Side-chain replacements in a minibinder against an ABM domain-containing protein

The site on this ABM domain-containing protein from Pseudomonadota posed a problem of mixed chemistry. Across a helical stretch, a loop and a neighbouring strand, it set hydrophobic side chains beside glycines, prolines and the long, charged arms of lysine and arginine. A binder had to cover the nonpolar parts while leaving charges and exposed backbone with either a partner or access to water.

The target sequence: MAIGVVATLPVQEGKNEEFEAVFLELAAQVTANEPGCMFYTLNRSKSDPQVYKVLESYTDEDALKAHGQTEYFKAANVKLGPLLAGRPDIEYLDGVS

The starting design, a helical minibinder of 93 residues: SMFERKLEELDKEIIREIRAVRSGEELDRVVQSAAERLDDFSGHLVIYLNGVAQGIDLEEVIEDVREVARHAGVPEYIAESFIRFLREIKKAR

Structure prediction before any mutation:
Amino acid sequence: MAIGVVATLPVQEGKNEEFEAVFLELAAQVTANEPGCMFYTLNRSKSDPQVYKVLESYTDEDALKAHGQTEYFKAANVKLGPLLAGRPDIEYLDGVS
Amino acid sequence: SMFERKLEELDKEIIREIRAVRSGEELDRVVQSAAERLDDFSGHLVIYLNGVAQGIDLEEVIEDVREVARHAGVPEYIAESFIRFLREIKKAR
């Protein structure tokens, strides 16, 4: 059963370019190394340019757990934390299709 | 386990460092240093440490930490260490 994730990340004023650079490197590593991750995209909210949404899909729970254990995901979170303006919101979804 | 004992020793060091903080700028540096040392234990949870240092509501973050730990398969003893760090960060803030 596919697992969907929507992560909402509020970013500090003046940190957008740095945030995007760190996140896009992470996304490149996910795409290159995780066959169980079907898509991993960074999106900026049209209603609030300081808010980003990450749209993710995994083939199963094991793929989601493997993503969380990668060295590049761990390293990226260390770099991303200081750039955020608020707490991440992580929503887990059961894939219907 | 060796990994669990490593976390226990790191837990003591980090808590001591947080409690010795004298300014918000020093708290930010201590929290970032802690995140760098803790990334091996959970990539999902280190991102929350900065949020509490910056004033995000502790009880909301604790609930998020527990939910993320469950879905990501993070062992309970790791999640509880992170919750303990969050509580100390709030006290130092």

All structures and binding outcomes here were computed predictions, and none was measured. In the starting model, the binder's second and third helices lay against the target from Phe73 to Pro88, while its fourth helix met target Arg87, Ile90 and Tyr92. Each step made one or two replacements in the baseline, meaning the best design up to that point, and was judged against it.

1. N50S left predicted binding essentially unchanged. Binder Asn50, in the third helix, rested against target Gly81 and Pro82, and the smaller serine did the same. Elsewhere, binder Ala35 met target Val78 and binder Gln54 formed a hydrogen bond to target Gln12, with no net benefit. The asparagine's amide therefore seemed dispensable, but the starting design remained the baseline.

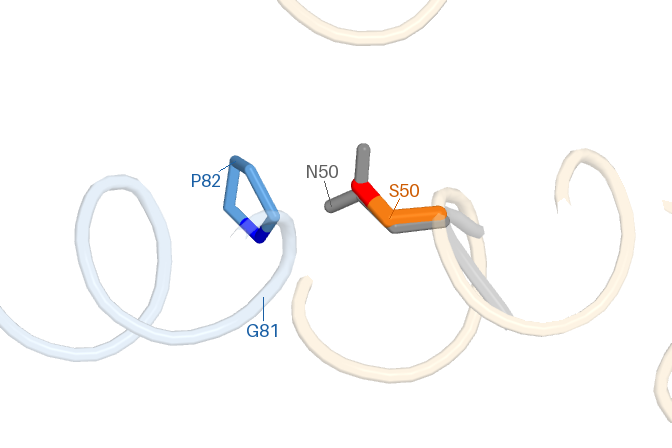
N50S beside target Gly81 and Pro82, with the old side chain in gray, the new one in orange and the target's residues in blue. Throughout, dashed lines are the polar contacts of just the one model drawn; a bond that most other predictions lack is treated as absent in the text.

2. G43L+H71I was predicted to bind worse and was set aside. Binder Gly43, in the third helix, had made a backbone hydrogen bond to target Asn77, and binder His71, in the fourth, had lain against target Tyr92. The variant could not be placed reliably on the target. A leucine may not have fitted where glycine let the backbone come close, although either replacement could have been responsible.

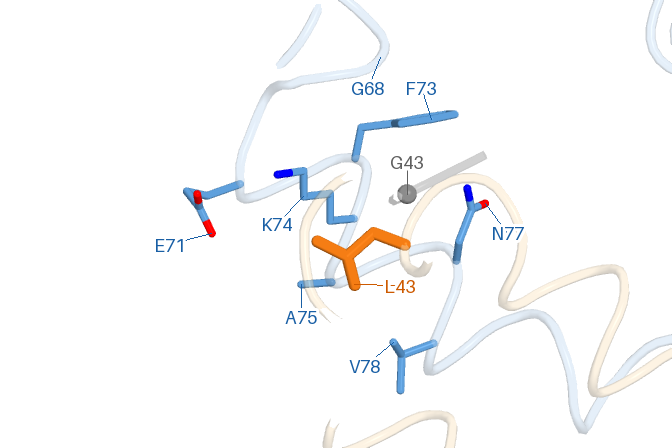
G43L laid onto the earlier design's pose, among target residues including Phe73, Lys74, Asn77 and Val78.

3. D39A made predicted binding far stronger. Binder Asp39, in the second helix, had pressed against target Lys74, whereas alanine only grazed that lysine and target Val78. An aspartate beside a lysine might look favourable, but this one had shown no salt bridge. Removing it plausibly spared the cost of stripping water from a poorly compensated charge, and alanine also suits a helix better. The variant became the baseline.

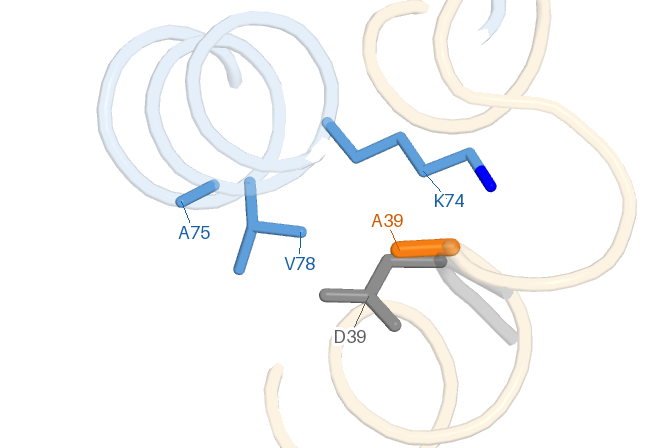
D39A with target Lys74, Ala75 and Val78.

4. With Y48I, predicted affinity was far lower. Binder Tyr48, in the third helix, had leaned on target Pro88, which isoleucine scarcely reached. Binder His44, Asn50 and Glu60 also lost their packing against target Gly68, Pro82 and Arg87, respectively, and a new contact between binder Glu36 and target Val78 did not compensate. Aromatic rings sit well against proline, and this one may have helped to seat the whole helix. Tyrosine was retained.

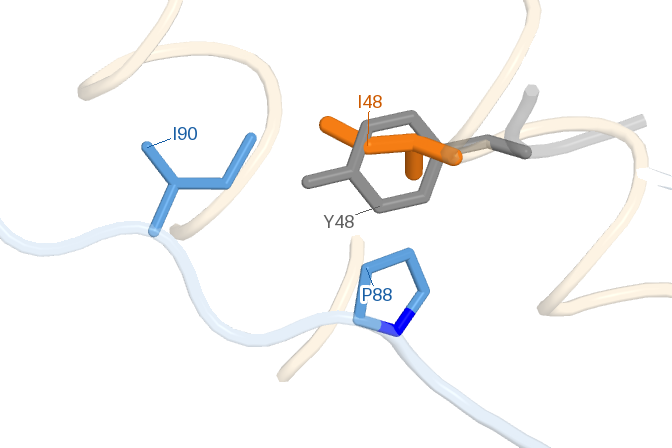
Y48I with target Pro88 and Ile90.

5. N50T reduced predicted binding, and the baseline stood. Threonine touched target Gly81 and Pro82 just as asparagine had, so the contacts did not explain the loss. Serine had been tolerated here, which pointed to threonine's extra methyl group. It creates a branch at the beta carbon, next to the backbone, and helices tend to accommodate that shape poorly.

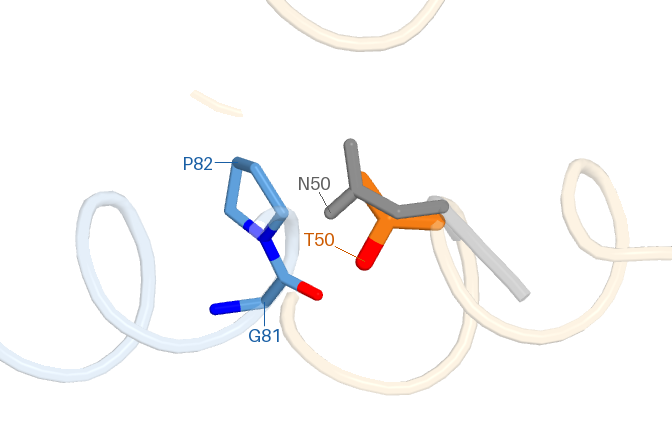
N50T with target Gly81 and Pro82.

6. I47Y was predicted to bind far more weakly. Binder Ile47 sat in the third helix at the centre of the interface, against target Asn77, Leu84 and Pro88. Tyrosine kept those partners, reached target Leu9, Leu80 and Gly81, and hydrogen-bonded to Asn77. The surroundings shifted too: binder Asp40 gained a salt bridge to target Lys74, while binder Gln32 and His44 came away from target Pro82 and Gly68. The larger ring probably won its contacts at the expense of the overall fit, and it was not kept.

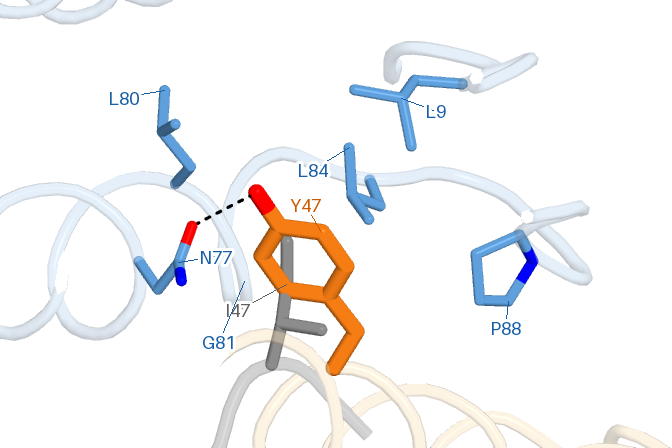
I47Y among target Leu9, Asn77, Leu80, Gly81, Leu84 and Pro88.

7. D40E+G43Y greatly weakened predicted binding and was dropped. In the baseline, binder Asp40 in the second helix lay near the like charge of target Glu71, and binder Gly43 made its backbone hydrogen bond to target Asn77. No dependable arrangement of the complex emerged for the variant. As in step 2, bulk at position 43 was a reasonable suspect, but the paired replacement prevented a firm assignment.

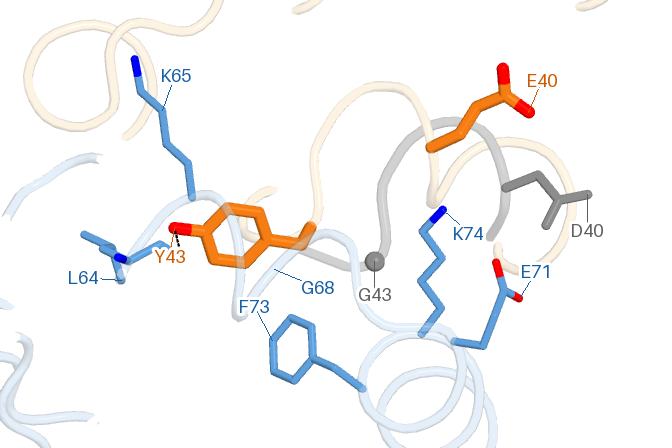
D40E+G43Y with target Leu64, Lys65, Gly68, Glu71, Phe73 and Lys74.

8. I47E gave far lower predicted affinity. Where isoleucine had nestled against target Asn77, Leu84 and Pro88, the glutamate variant had no trustworthy binding position from which to read contacts. The likely difficulty was burying a carboxylate against leucine and proline, which offer nothing to replace its surrounding water. Isoleucine stayed.

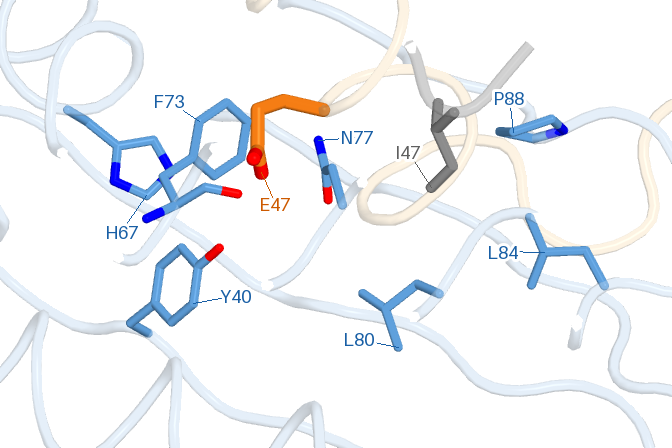
I47E superimposed on the earlier design's pose, with target residues including Phe73, Asn77, Leu80, Leu84 and Pro88.

9. I56R was predicted to bind worse. Binder Ile56, in the loop between the third and fourth helices, had covered target Gly86 and Arg87, and the incoming arginine kept only the glycine contact. Isoleucine can lie along the hydrocarbon part of an arginine side chain, whereas a second arginine brings a like charge, which may explain the separation. The replacement was not carried forward.

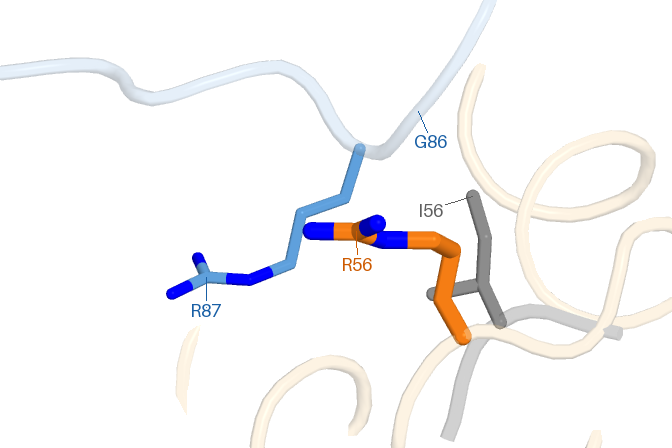
I56R with target Gly86 and Arg87.

10. For Q32F+I47K, predicted binding was far weaker, and the baseline held. Binder Gln32, in the second helix, had hydrogen-bonded to the backbone of target Val78 and touched target Pro82, while binder Ile47 had occupied the patch around target Leu84. The variant's placement was too uncertain to interpret. Phenylalanine's side chain could not supply that hydrogen bond, and lysine brought charge to a largely nonpolar spot, so both may have contributed.

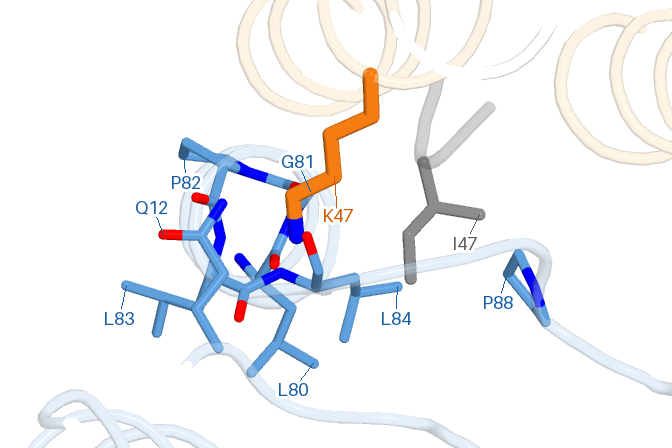
I47K laid onto the earlier design's pose, with target residues including Leu80, Gly81, Leu84 and Pro88.

11. D11E+D40E improved predicted binding, and both replacements entered the baseline. Binder position 11, in the first helix, had no persistent target contact with either residue. At binder position 40, aspartate had sat close to target Glu71, whereas the glutamate showed a backbone hydrogen bond to target Lys74 instead. The longer side chain may have let the negative charges move apart, though an effect of Glu11 on the binder's own helix could not be excluded. The result also strengthened the suspicion against G43Y in step 7.

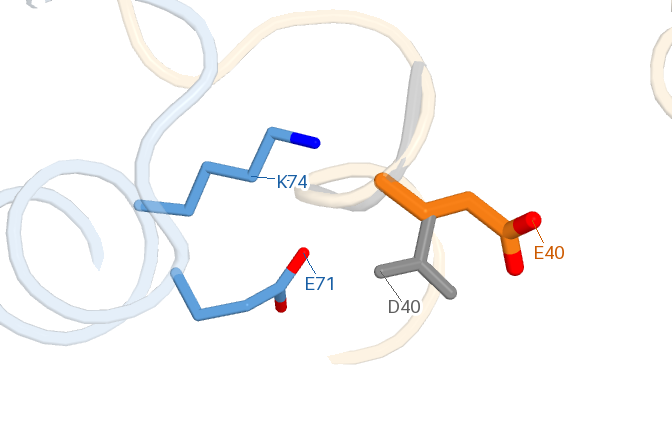
D40E with target Glu71 and Lys74.

12. N50I sharply reduced predicted binding and was discarded. Isoleucine still met target Gly81 and Pro82, but binder Val46, a helical turn away, lost its contact with target Val78. Like threonine, isoleucine branches at the beta carbon. That shared shape suggested that crowding near the backbone disturbed the way the third helix lay on the target.

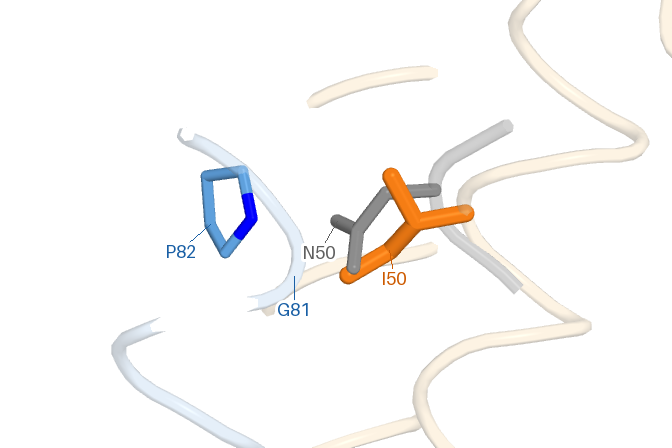
N50I with target Gly81 and Pro82.

13. After E60D, predicted affinity was about the same. Binder Glu60, in the fourth helix, lay against target Arg87 and formed a salt bridge with it, and aspartate preserved both interactions. The flexible arginine could presumably adjust to an acid shorter by one methylene group. With nothing gained, the baseline kept glutamate.

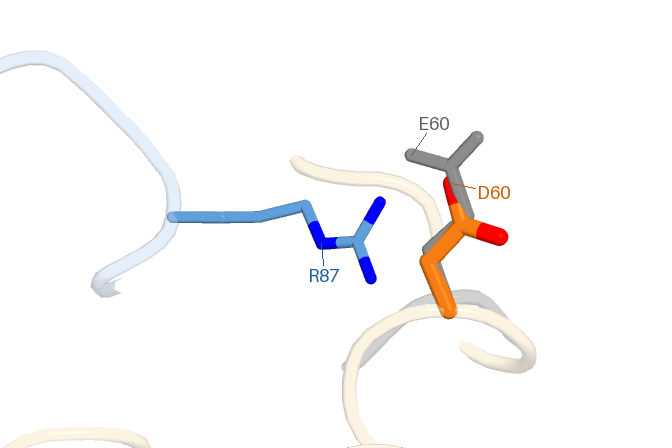
E60D with target Arg87.

14. G43P was predicted to bind far worse. Proline retained the backbone hydrogen bond to target Asn77 and added packing against target Phe73 and Lys74, while binder Ile47 and Tyr48 gained interactions with target Pro88. However, binder Glu40 lost its hydrogen bond to target Lys74, and binder Val46 left target Val78. This single replacement showed that changing Gly43 could be costly on its own, probably through added bulk and, for proline, a constrained backbone. Glycine was retained.

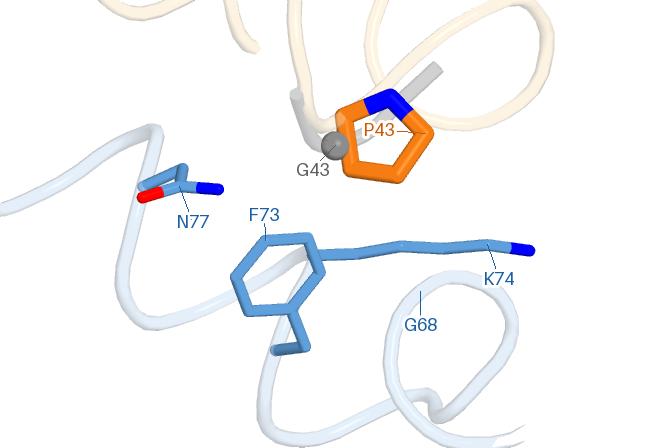
G43P with target Gly68, Phe73, Lys74 and Asn77.

15. Q32E+Y48F lowered predicted affinity and was not adopted. Binder Glu32 still touched target Pro82 but lost the hydrogen bond to the backbone of target Val78, as expected when an amide donor becomes a carboxylate. Binder Phe48 kept the ring contact with target Pro88, which binder Ile47 also picked up, while binder Ile56 and Glu60 lost packing against target Gly86 and Arg87. The missing hydrogen bond was a plausible cause, but its effect was not separated from that of the missing tyrosine hydroxyl.

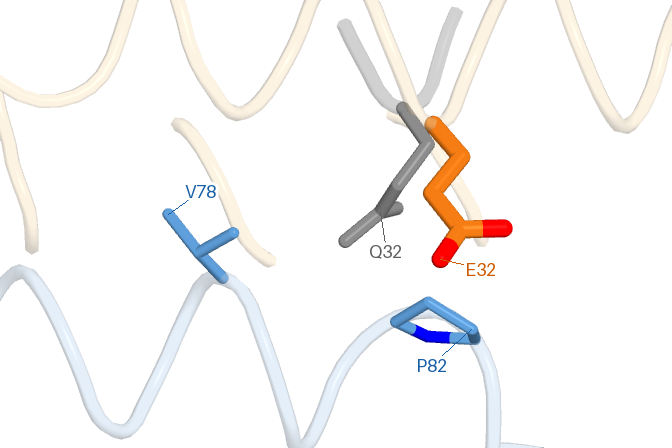
Q32E with target Val78 and Pro82.

16. N50F made no appreciable difference to predicted binding, so asparagine stayed. The ring lay on target Gly81 and Pro82, although binder Gln32 lost its hold on target Val78 and Pro82, and binder Val46 also parted from Val78. A flat ring against glycine and proline may have offset those losses. Since both serine and phenylalanine were tolerated, beta branching accounted for the results at position 50 better than size did.

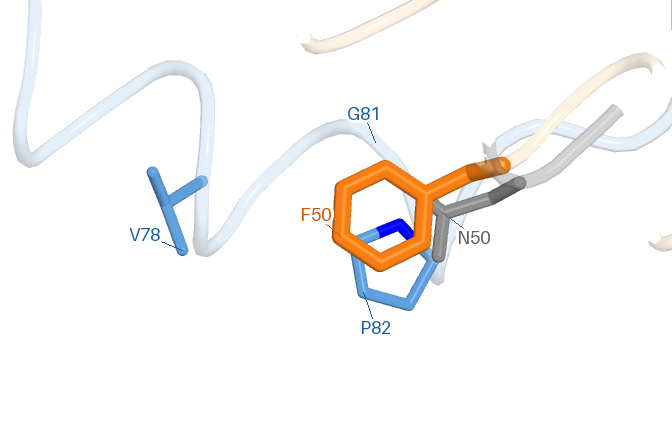
N50F with target Val78, Gly81 and Pro82.

17. With A35Y, the design was predicted to bind far more weakly. Binder Ala35, in the second helix, had only brushed target Val78, whereas tyrosine spread over target Val78, Gly81 and Pro82. Binder Ile47 gained contact with target Pro88, but binder Gln32 lost its hydrogen bond, and binder Val46 and Asn50 lost target Val78 and Gly81, respectively. The ring appeared to displace neighbours from a surface they already served, and it was not kept.

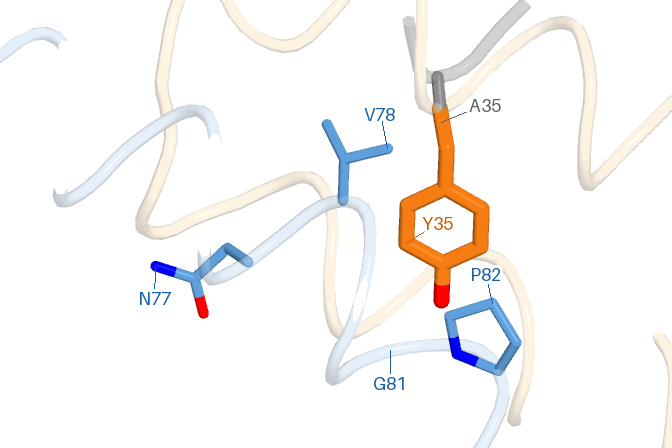
A35Y with target Asn77, Val78, Gly81 and Pro82.

18. G51L was predicted to bind more tightly. Binder Gly51, in the third helix, had made no lasting target contact, and leucine reached target Gly86 and Arg87. Binder Ile47 gained packing against target Gly81 and Pro88, and binder Gln54 hydrogen-bonded to the backbone of target Leu84. In exchange, binder Tyr48, Ile56 and Val68 lost contact with target Pro88, Gly86 and Ile90, respectively. Leucine probably filled available space beside the target loop and may also have steadied its own helix. It was carried forward.

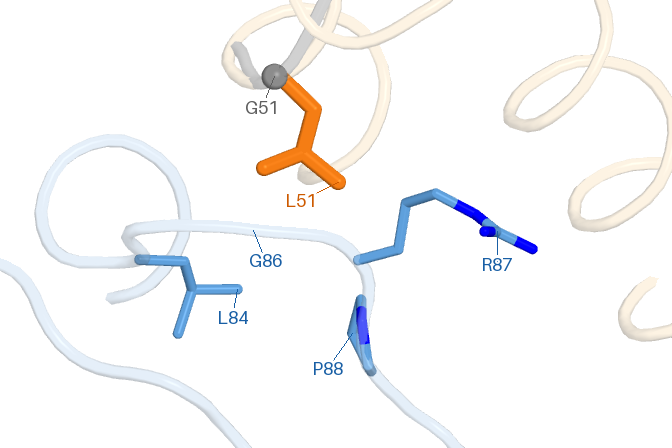
G51L with target Leu84, Gly86, Arg87 and Pro88.

The best design of the series carried D11E+D39A+D40E+G51L and was predicted to bind far better than the start.

Its sequence: SMFERKLEELEKEIIREIRAVRSGEELDRVVQSAAERLAEFSGHLVIYLNLVAQGIDLEEVIEDVREVARHAGVPEYIAESFIRFLREIKKAR

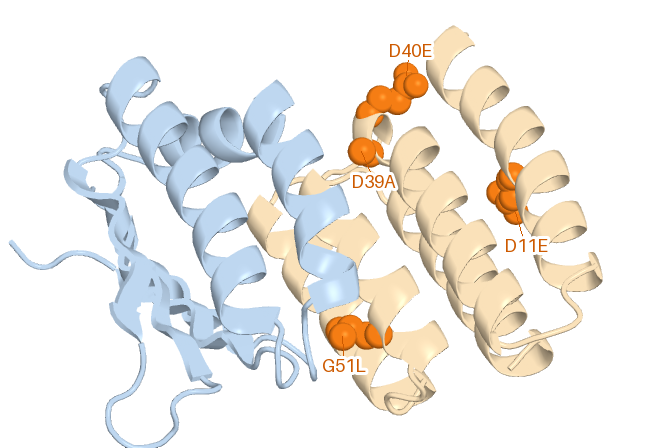
The whole final complex, with the target in pale blue, the binder in pale orange and the side chains that differ from the start as orange spheres.

Taken together, the predictions favoured an interface built around the binder's third helix. They preferred glycine at position 43, with its backbone bonded to target Asn77, and isoleucine at 47, against target Asn77, Gly81, Leu84 and Pro88. Leucine at 51 extended the packing to target Gly86 and Arg87. Tyrosine was much preferred to isoleucine at 48, although its contact with target Pro88 was absent from the final model, and position 50 accepted asparagine, serine or phenylalanine. Binder His44, Val46 and Gln54 added contacts but were never varied.

On the second helix, the favoured design had a hydrogen-bond donor, glutamine, at 32 and small alanines at 35 and 39. Glutamate at 40 was favoured in combination with glutamate at 11. On the other flank, target Arg87 was surrounded by the binder's nonpolar Leu51, Ile56 and Val61 and its acidic Glu60 and Asp64, with either acid serving at 60, while binder His71 met target Tyr92.

The predictions argued against replacing the binder's Gly43, and against charge or a large ring at 47, beta branching at 50, bulk at 35, aspartate at 39 and arginine at 56. Extra contacts alone were a poor guide, since tyrosine at 35 or 47 and proline at 43 each touched more of the target and were each predicted to bind far worse.